The target is a polymerase nucleotidyl transferase domain-containing protein.

Target sequence: MLPRERLRREAEGLISRFLERIRHLRPRCVVLFGSYARGDFTEGSDLDLCVVARELPEDELARRTLSGYCIPKVRAVGFFPDEFMKFLRERRFFVYDIVSEGIPVYDDGFFEKAREVYSECLEKFGIVREPQGWRVDG

Starting minibinder sequence: MESEREIYERLKRKLEEFLETGDPKLIEELIEEVRRYGPKAGSYELWSLAFDVAKYYIALQEARQ

Backbone model:
Amino acid sequence: MLPRERLRREAEGLISRFLERIRHLRPRCVVLFGSYARGDFTEGSDLDLCVVARELPEDELARRTLSGYCIPKVRAVGFFPDEFMKFLRERRFFVYDIVSEGIPVYDDGFFEKAREVYSECLEKFGIVREPQGWRVDG
Amino acid sequence: MESEREIYERLKRKLEEFLETGDPKLIEELIEEVRRYGPKAGSYELWSLAFDVAKYYIALQEARQ
Repeated sequence: MLPRERLRREAEGLISRFLERIRHLRPRCVVLFGSYARGDFTEGSDLDLCVVARELPEDELARRTLSGYCIPKVRAVGFFPDEFMKFLRERRFFVYDIVSEGIPVYDDGFFEKAREVYSECLEKFGIVREPQGWRVDG
Repeated sequence: MESEREIYERLKRKLEEFLETGDPKLIEELIEEVRRYGPKAGSYELWSLAFDVAKYYIALQEARQ
């Protein structure tokens, strides 16, 4: 088995364990992003997951780091659904990274809608994807 | 009036110092700064730093139990 194939299989198992662990949060979507979504992961790469759910902590730091729910190699960031959409409209480019490169591992339709909002925001604001970030034409 | 990049670089240096020394005061200071700046982060880098700081902080608190 190729080294990348082994890492991918490990990632699938970790994702399954993580999804079971957070099921009680009733997520709208769970989205793989970062190096595993881009395909440039290595042995030392963390598995980055975005959780959008209403039942996340009200404390913003607790919501953003979800470290109490993670397992080794797994990192997660949480957003409320309205918060995620608001951040797209506010041009907070972290959520643009997530939408543009993200691969949903669970979606009840929220992420599909978020991609539509993202595309509308790119056009409305003249946002351009670059190798090292995002730029607003102006 | 620090920019987001300046905040990130300063906090990253402090996290690196914590990793080298193990001084618990550094992570205690970092968690307060991350609480202030991290939740509104507009970048992967600041989020990633906030995640690590929160993880180390939780580990410290558990060790004190």

All structures and binding effects described here are computed, not measured.

Q: Binder residue A54, in helix 3, rests against the target's T65. What does the replacement A54V do?

A: Predicted affinity rises, and this variant becomes the working design. Valine keeps T65 and also reaches the target's L61. The extra nonpolar contact probably outweighs the loss of a backbone hydrogen bond between binder K40 and target R92.

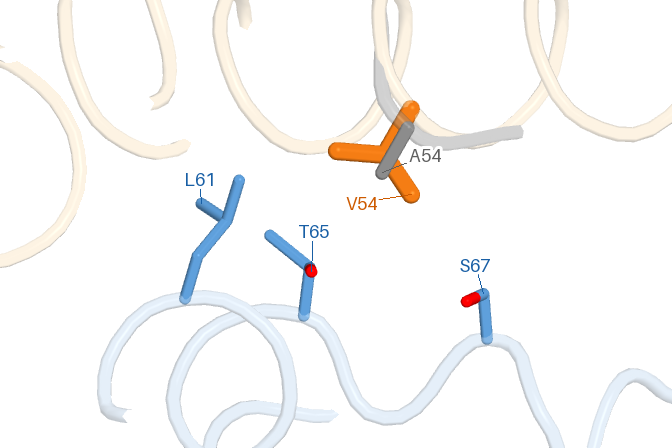
A54V, with the old side chain in gray, the new one in orange, and target residues L61, T65 and S67 in blue. The close-ups each come from a single predicted structure, whose polar contacts are dashed; the text counts only contacts that most of the models share.

Q: In the same helix, W47 lies against target residues F33, D48, R75, A76, V77 and F94, and hydrogen-bonds to the backbone of R64. How does W47Q fare?

A: It is expected to be a far weaker binder. Glutamine preserves the hydrogen bond but retains only V77 and F94 as packing partners, and binder G42 loses its backbone bond to F94. A slim polar side chain apparently cannot substitute for the broad indole ring.

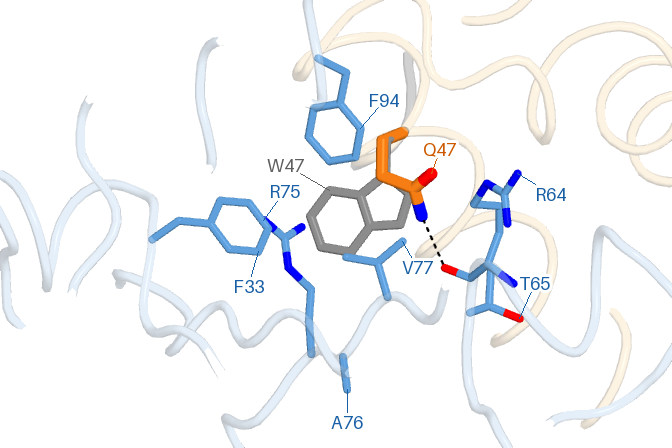
W47Q among target residues F33, R64, R75, A76, V77 and F94.

Q: The binder's V54 now touches target L61 and T65. What happens with one more carbon, in V54L?

A: Predicted affinity falls sharply, so valine stays. Leucine touches T65 but loses L61. Taken with alanine, this suggests that shape matters more than sheer hydrophobic bulk, with compact, beta-branched valine fitting best.

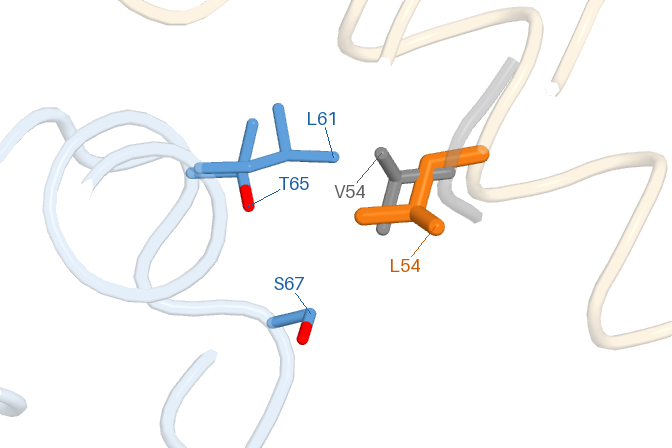
V54L beside target residues L61, T65 and S67.

Q: Y44, in binder helix 3, contacts the target's F33, D48 and F94 and hydrogen-bonds to D48 and R75. What follows from Y44D?

A: The variant is far inferior by the score. Those contacts vanish, and the aspartate sits near the target's acidic D48 and E101. Lost aromatic packing, lost hydrogen bonds and charge repulsion probably all contribute.

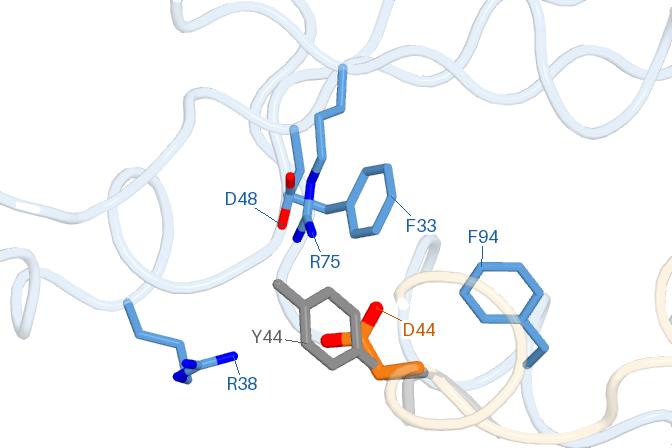
Y44D with target residues F33, R38, D48, R75 and F94.

Q: K40, in the binder loop before helix 3, only grazes target E60 and R92. Does reversing its charge with K40D matter?

A: Predicted affinity is essentially unchanged, and lysine is kept. Aspartate forms a salt bridge with R92, while binder Y44 loses its packing against target D48. The changes may cancel, or the bridge may barely repay the cost of taking its charges out of water.

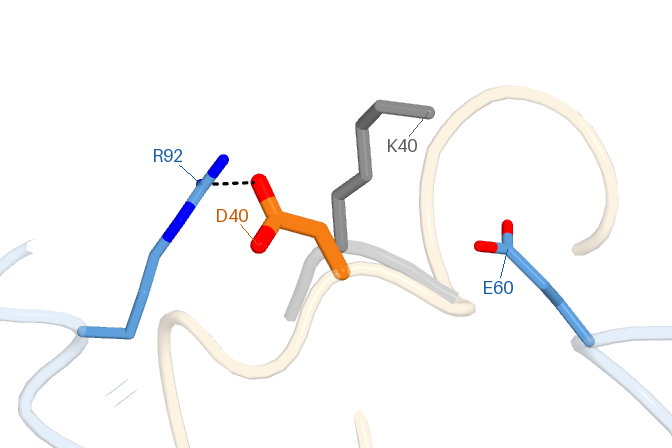
K40D near target residues E60 and R92.

Q: The binder's S48, in helix 3, hydrogen-bonds to target R75. What comes of moving its hydroxyl onto a ring with S48Y?

A: This is predicted to diminish binding. The tyrosine lies against target D48 and R75 and hydrogen-bonds to D48. Meanwhile binder Y44 gives up its hydrogen bonds to both and engages target D97 and E101 instead. The new ring seems to displace a well-placed neighbor.

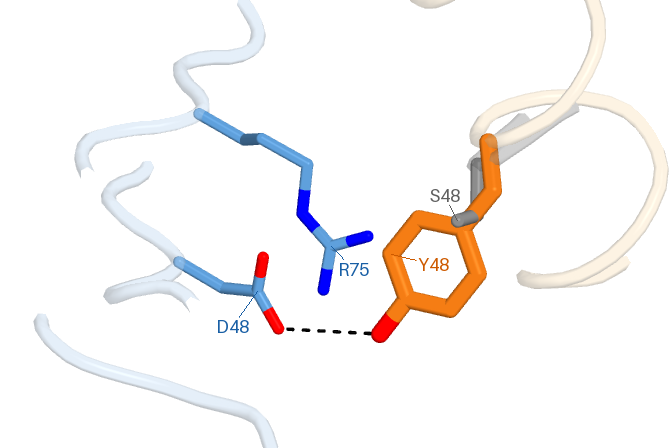
S48Y next to target residues D48 and R75.

Q: Further along binder helix 3, F51 leans on target T65 and R75. How does F51M compare?

A: Its predicted affinity is lower. Methionine reaches the same partners, but packing is lost between binder Y44 and target D48, and between binder V54 and target L61. A rigid, flat ring may seat the helix better than a flexible chain does.

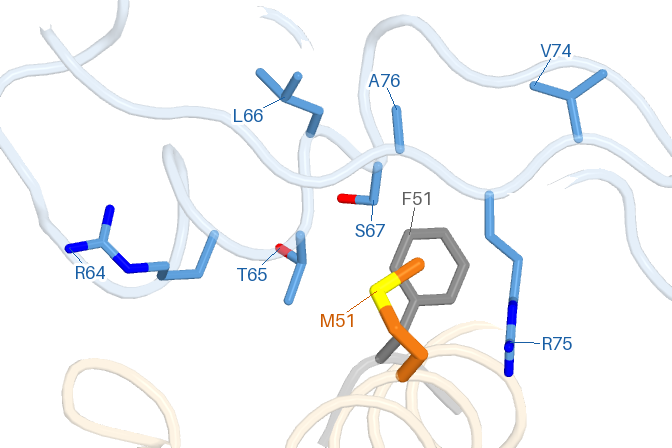
F51M with nearby target residues, including T65, S67 and R75.

Q: R36, in binder helix 2, has no lasting contact with the target. What is the effect of R36E?

A: The variant is about level by the score and is not carried forward. Glutamate finds no stable partner either, which probably explains why the sign of the charge matters so little.

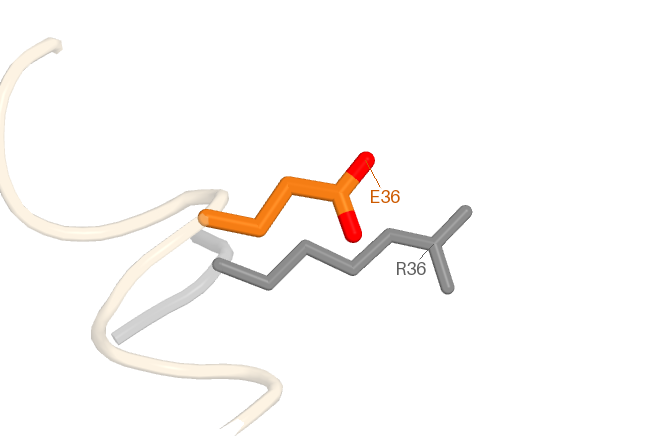
R36E, with no target residue near enough to draw.

Q: The binder's loop residue A41 brushes target F94. What does adding a hydroxyl through A41S do?

A: Predicted binding stays about the same, and alanine remains. Serine only skims target R92 and F94. Binder K40 regains its backbone hydrogen bond to R92 while binder Y44 loses packing with target D48, perhaps an even trade.

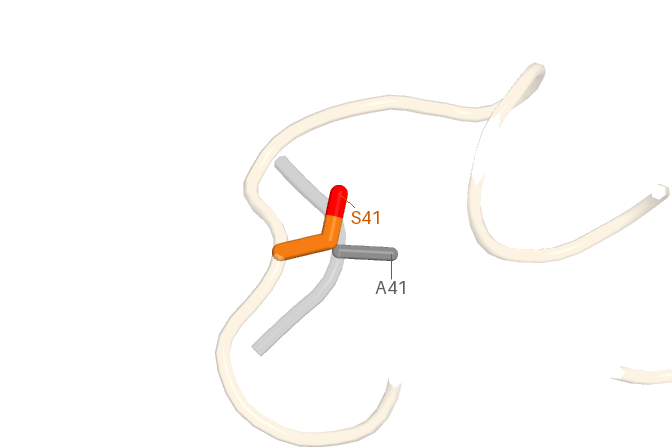
A41S, with no target residue within drawing distance.

Q: Next in that loop, G42 makes a backbone-to-backbone hydrogen bond with target F94. What happens when G42D gives it a side chain?

A: The replacement is predicted to boost binding, and it joins A54V in the working design. Aspartate settles against target R92, forms a salt bridge with it, and hydrogen-bonds to the backbone of F93 and F94. Binder K40 recovers its backbone bond to R92, though binder P39 loses its own to target R64. Unlike the aspartate tried at position 40, this one has backbone partners as well as an opposite charge, which may explain the gain.

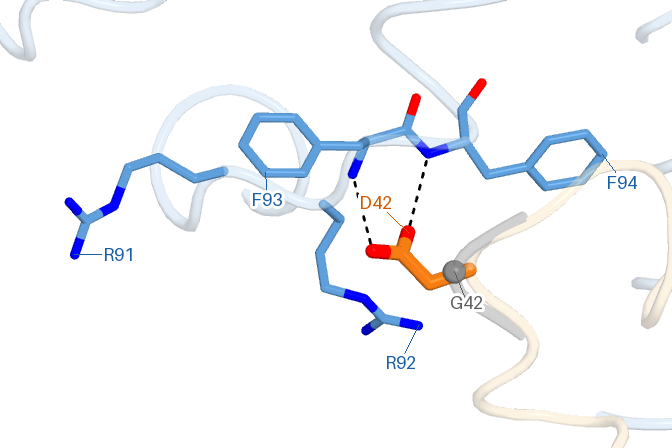
G42D alongside target residues R91, R92, F93 and F94.

Q: A50, in binder helix 3, makes only glancing contact with target T65. How does the longer side chain of A50M fare?

A: It is inferior to the new working design by the score. Methionine merely grazes target L61 and T65, and contacts shuffle elsewhere. Binder R35 replaces P39 against L61, backbone bonds to target R92 rearrange, and binder D52 loses its salt bridge with target R75. The added bulk seems to disturb the fit without finding a pocket.

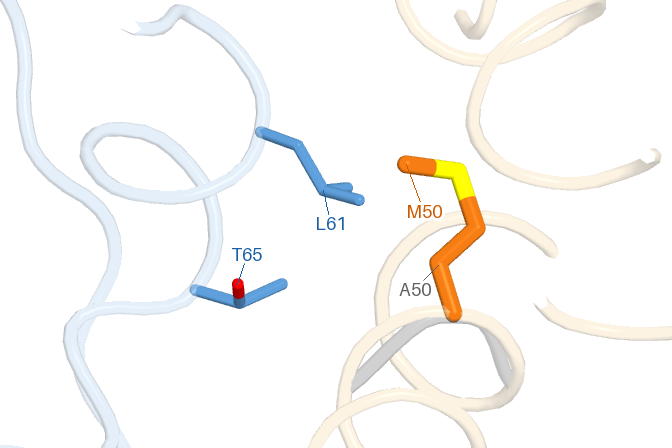
A50M near target residues L61 and T65.

Q: M1, at the binder's amino terminus, has no consistent partner on the target. Does M1G change anything?

A: Predicted affinity hardly moves, so methionine stays. Glycine is likewise unengaged, as expected for a position outside the interface. Binder K40 comes close to the similarly charged target R92, without evident cost.

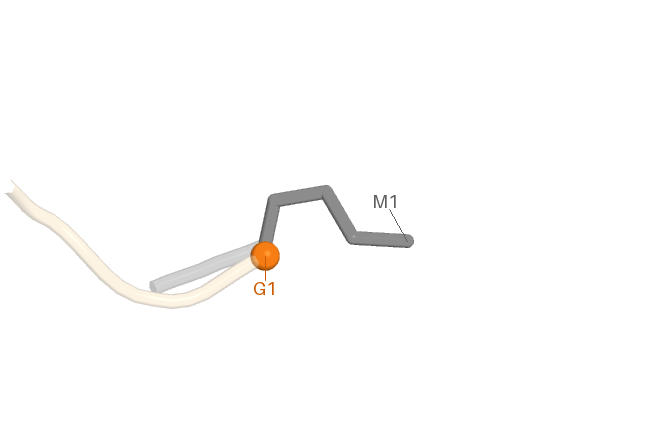
M1G, with no target residue close enough to show.

Q: S43, in the binder loop leading into helix 3, lightly touches target F94. What about S43M?

A: It is expected to bind about equally well and is not adopted. Methionine makes no persistent target contact, so its nonpolar surface probably goes unused. The backbone bond from binder P39 to target R64 returns, with no clear benefit.

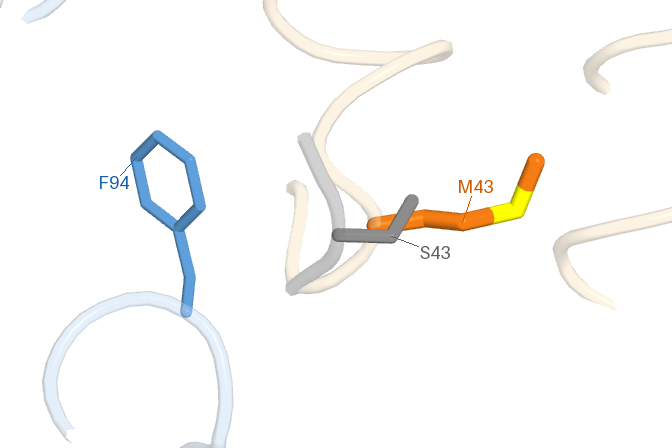
S43M beside target residue F94.

Q: I58, in binder helix 3, is just within reach of target S67. What does I58R bring?

A: There is no clear change in predicted affinity, and isoleucine is retained. Arginine does hydrogen-bond to S67, but a bond at the rim of an interface competes with water and may be worth little.

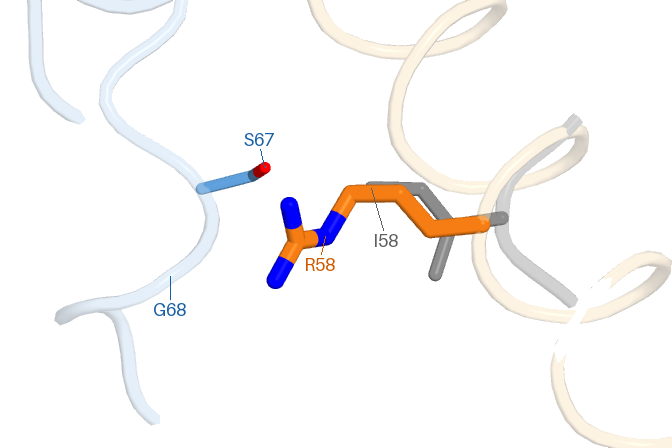
I58R with target residues S67 and G68.

Q: Binder W47 still covers target F33, D48, R75, A76, V77 and F94 and bonds to the backbone of R64. How does an acidic residue do here, in W47D?

A: Predicted affinity is far lower. Aspartate makes a salt bridge and a backbone hydrogen bond with R64, but of the old packing only F94 remains. The binder shifts, gaining a salt bridge from its R35 to target D59, while its V34 and P39 leave target L61 and its Y44 loses the bond to R75. As with glutamine, polar contacts appear unable to make up for the missing ring.

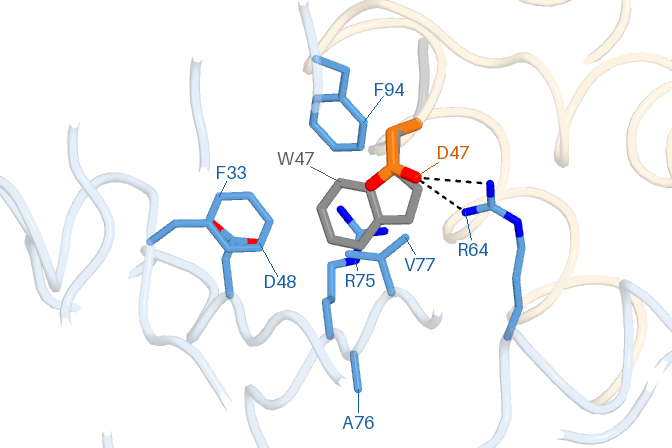
W47D among target residues F33, D48, R64, R75, A76, V77 and F94.

Q: Binder A50 remains in faint contact with target T65. What is the result of a branched side chain, in A50L?

A: The variant is expected to be a much weaker binder. Leucine finds no steady partner, and binder P39 comes away from target L61, as it does with methionine. Both results suggest that position 50 has room only for something small, although the contacts do not explain so large a drop.

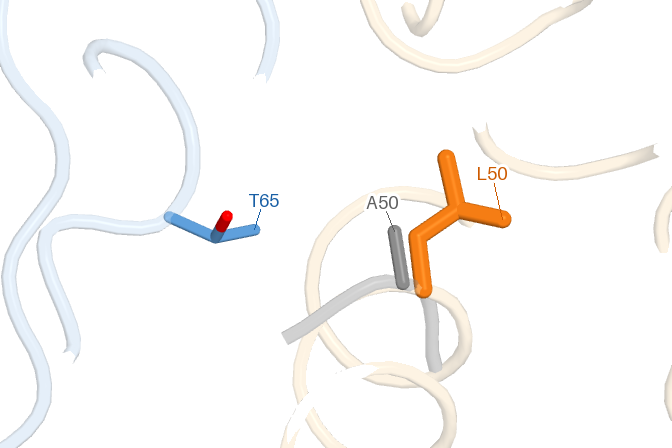
A50L next to target residue T65.

Q: Binder I58 still only skims target S67. What does a large aromatic ring do there, in I58W?

A: Predicted binding is much the same, and the working design stands. Tryptophan forms no lasting target contact. Together with the arginine variant, this suggests that position 58 is too peripheral to matter much.

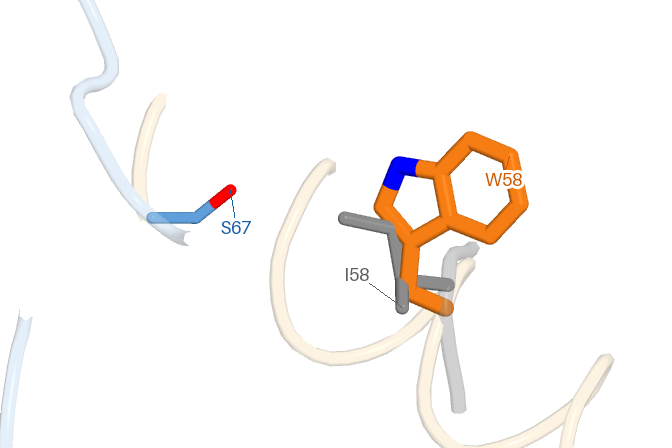
I58W near target residue S67.

The best design overall carries A54V and G42D. Its predicted affinity is far higher than that of the starting design, and its interface is modelled with confidence.

Final sequence: MESEREIYERLKRKLEEFLETGDPKLIEELIEEVRRYGPKADSYELWSLAFDVVKYYIALQEARQ

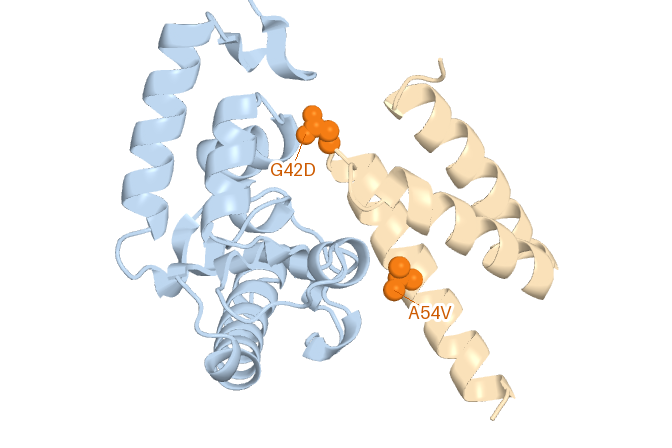
The whole final complex, with the target in pale blue, the binder in pale orange, and the changed side chains D42 and V54 as orange spheres.

What, then, does this target want from a binder? The predictions favor an aromatic face on helix 3. Tryptophan at binder position 47 spreads over target F33, R75, A76, V77 and F94. Tyrosine at 44 combines ring packing with hydrogen bonds to target D48 and R75, and phenylalanine at 51 lies against target T65, C70 and R75. Beside these, the target's L61 is best served by compact nonpolar residues, with valine at 54 joining the binder's V34 and P39.

For polar contacts, the predictions favor aspartate at binder position 42, where it meets both the charge of target R92 and the adjoining backbone. They also favor keeping a small serine at 48, which shares target R75 with binder D52.

They disfavor trading the rings for polar or flexible side chains, placing an acid at binder position 44, and adding bulk at 48 or 50 or going to leucine at 54. The replacements tried at binder positions 1, 36, 40, 41, 43 and 58 leave predicted affinity about where it is, even when they add a salt bridge or a hydrogen bond.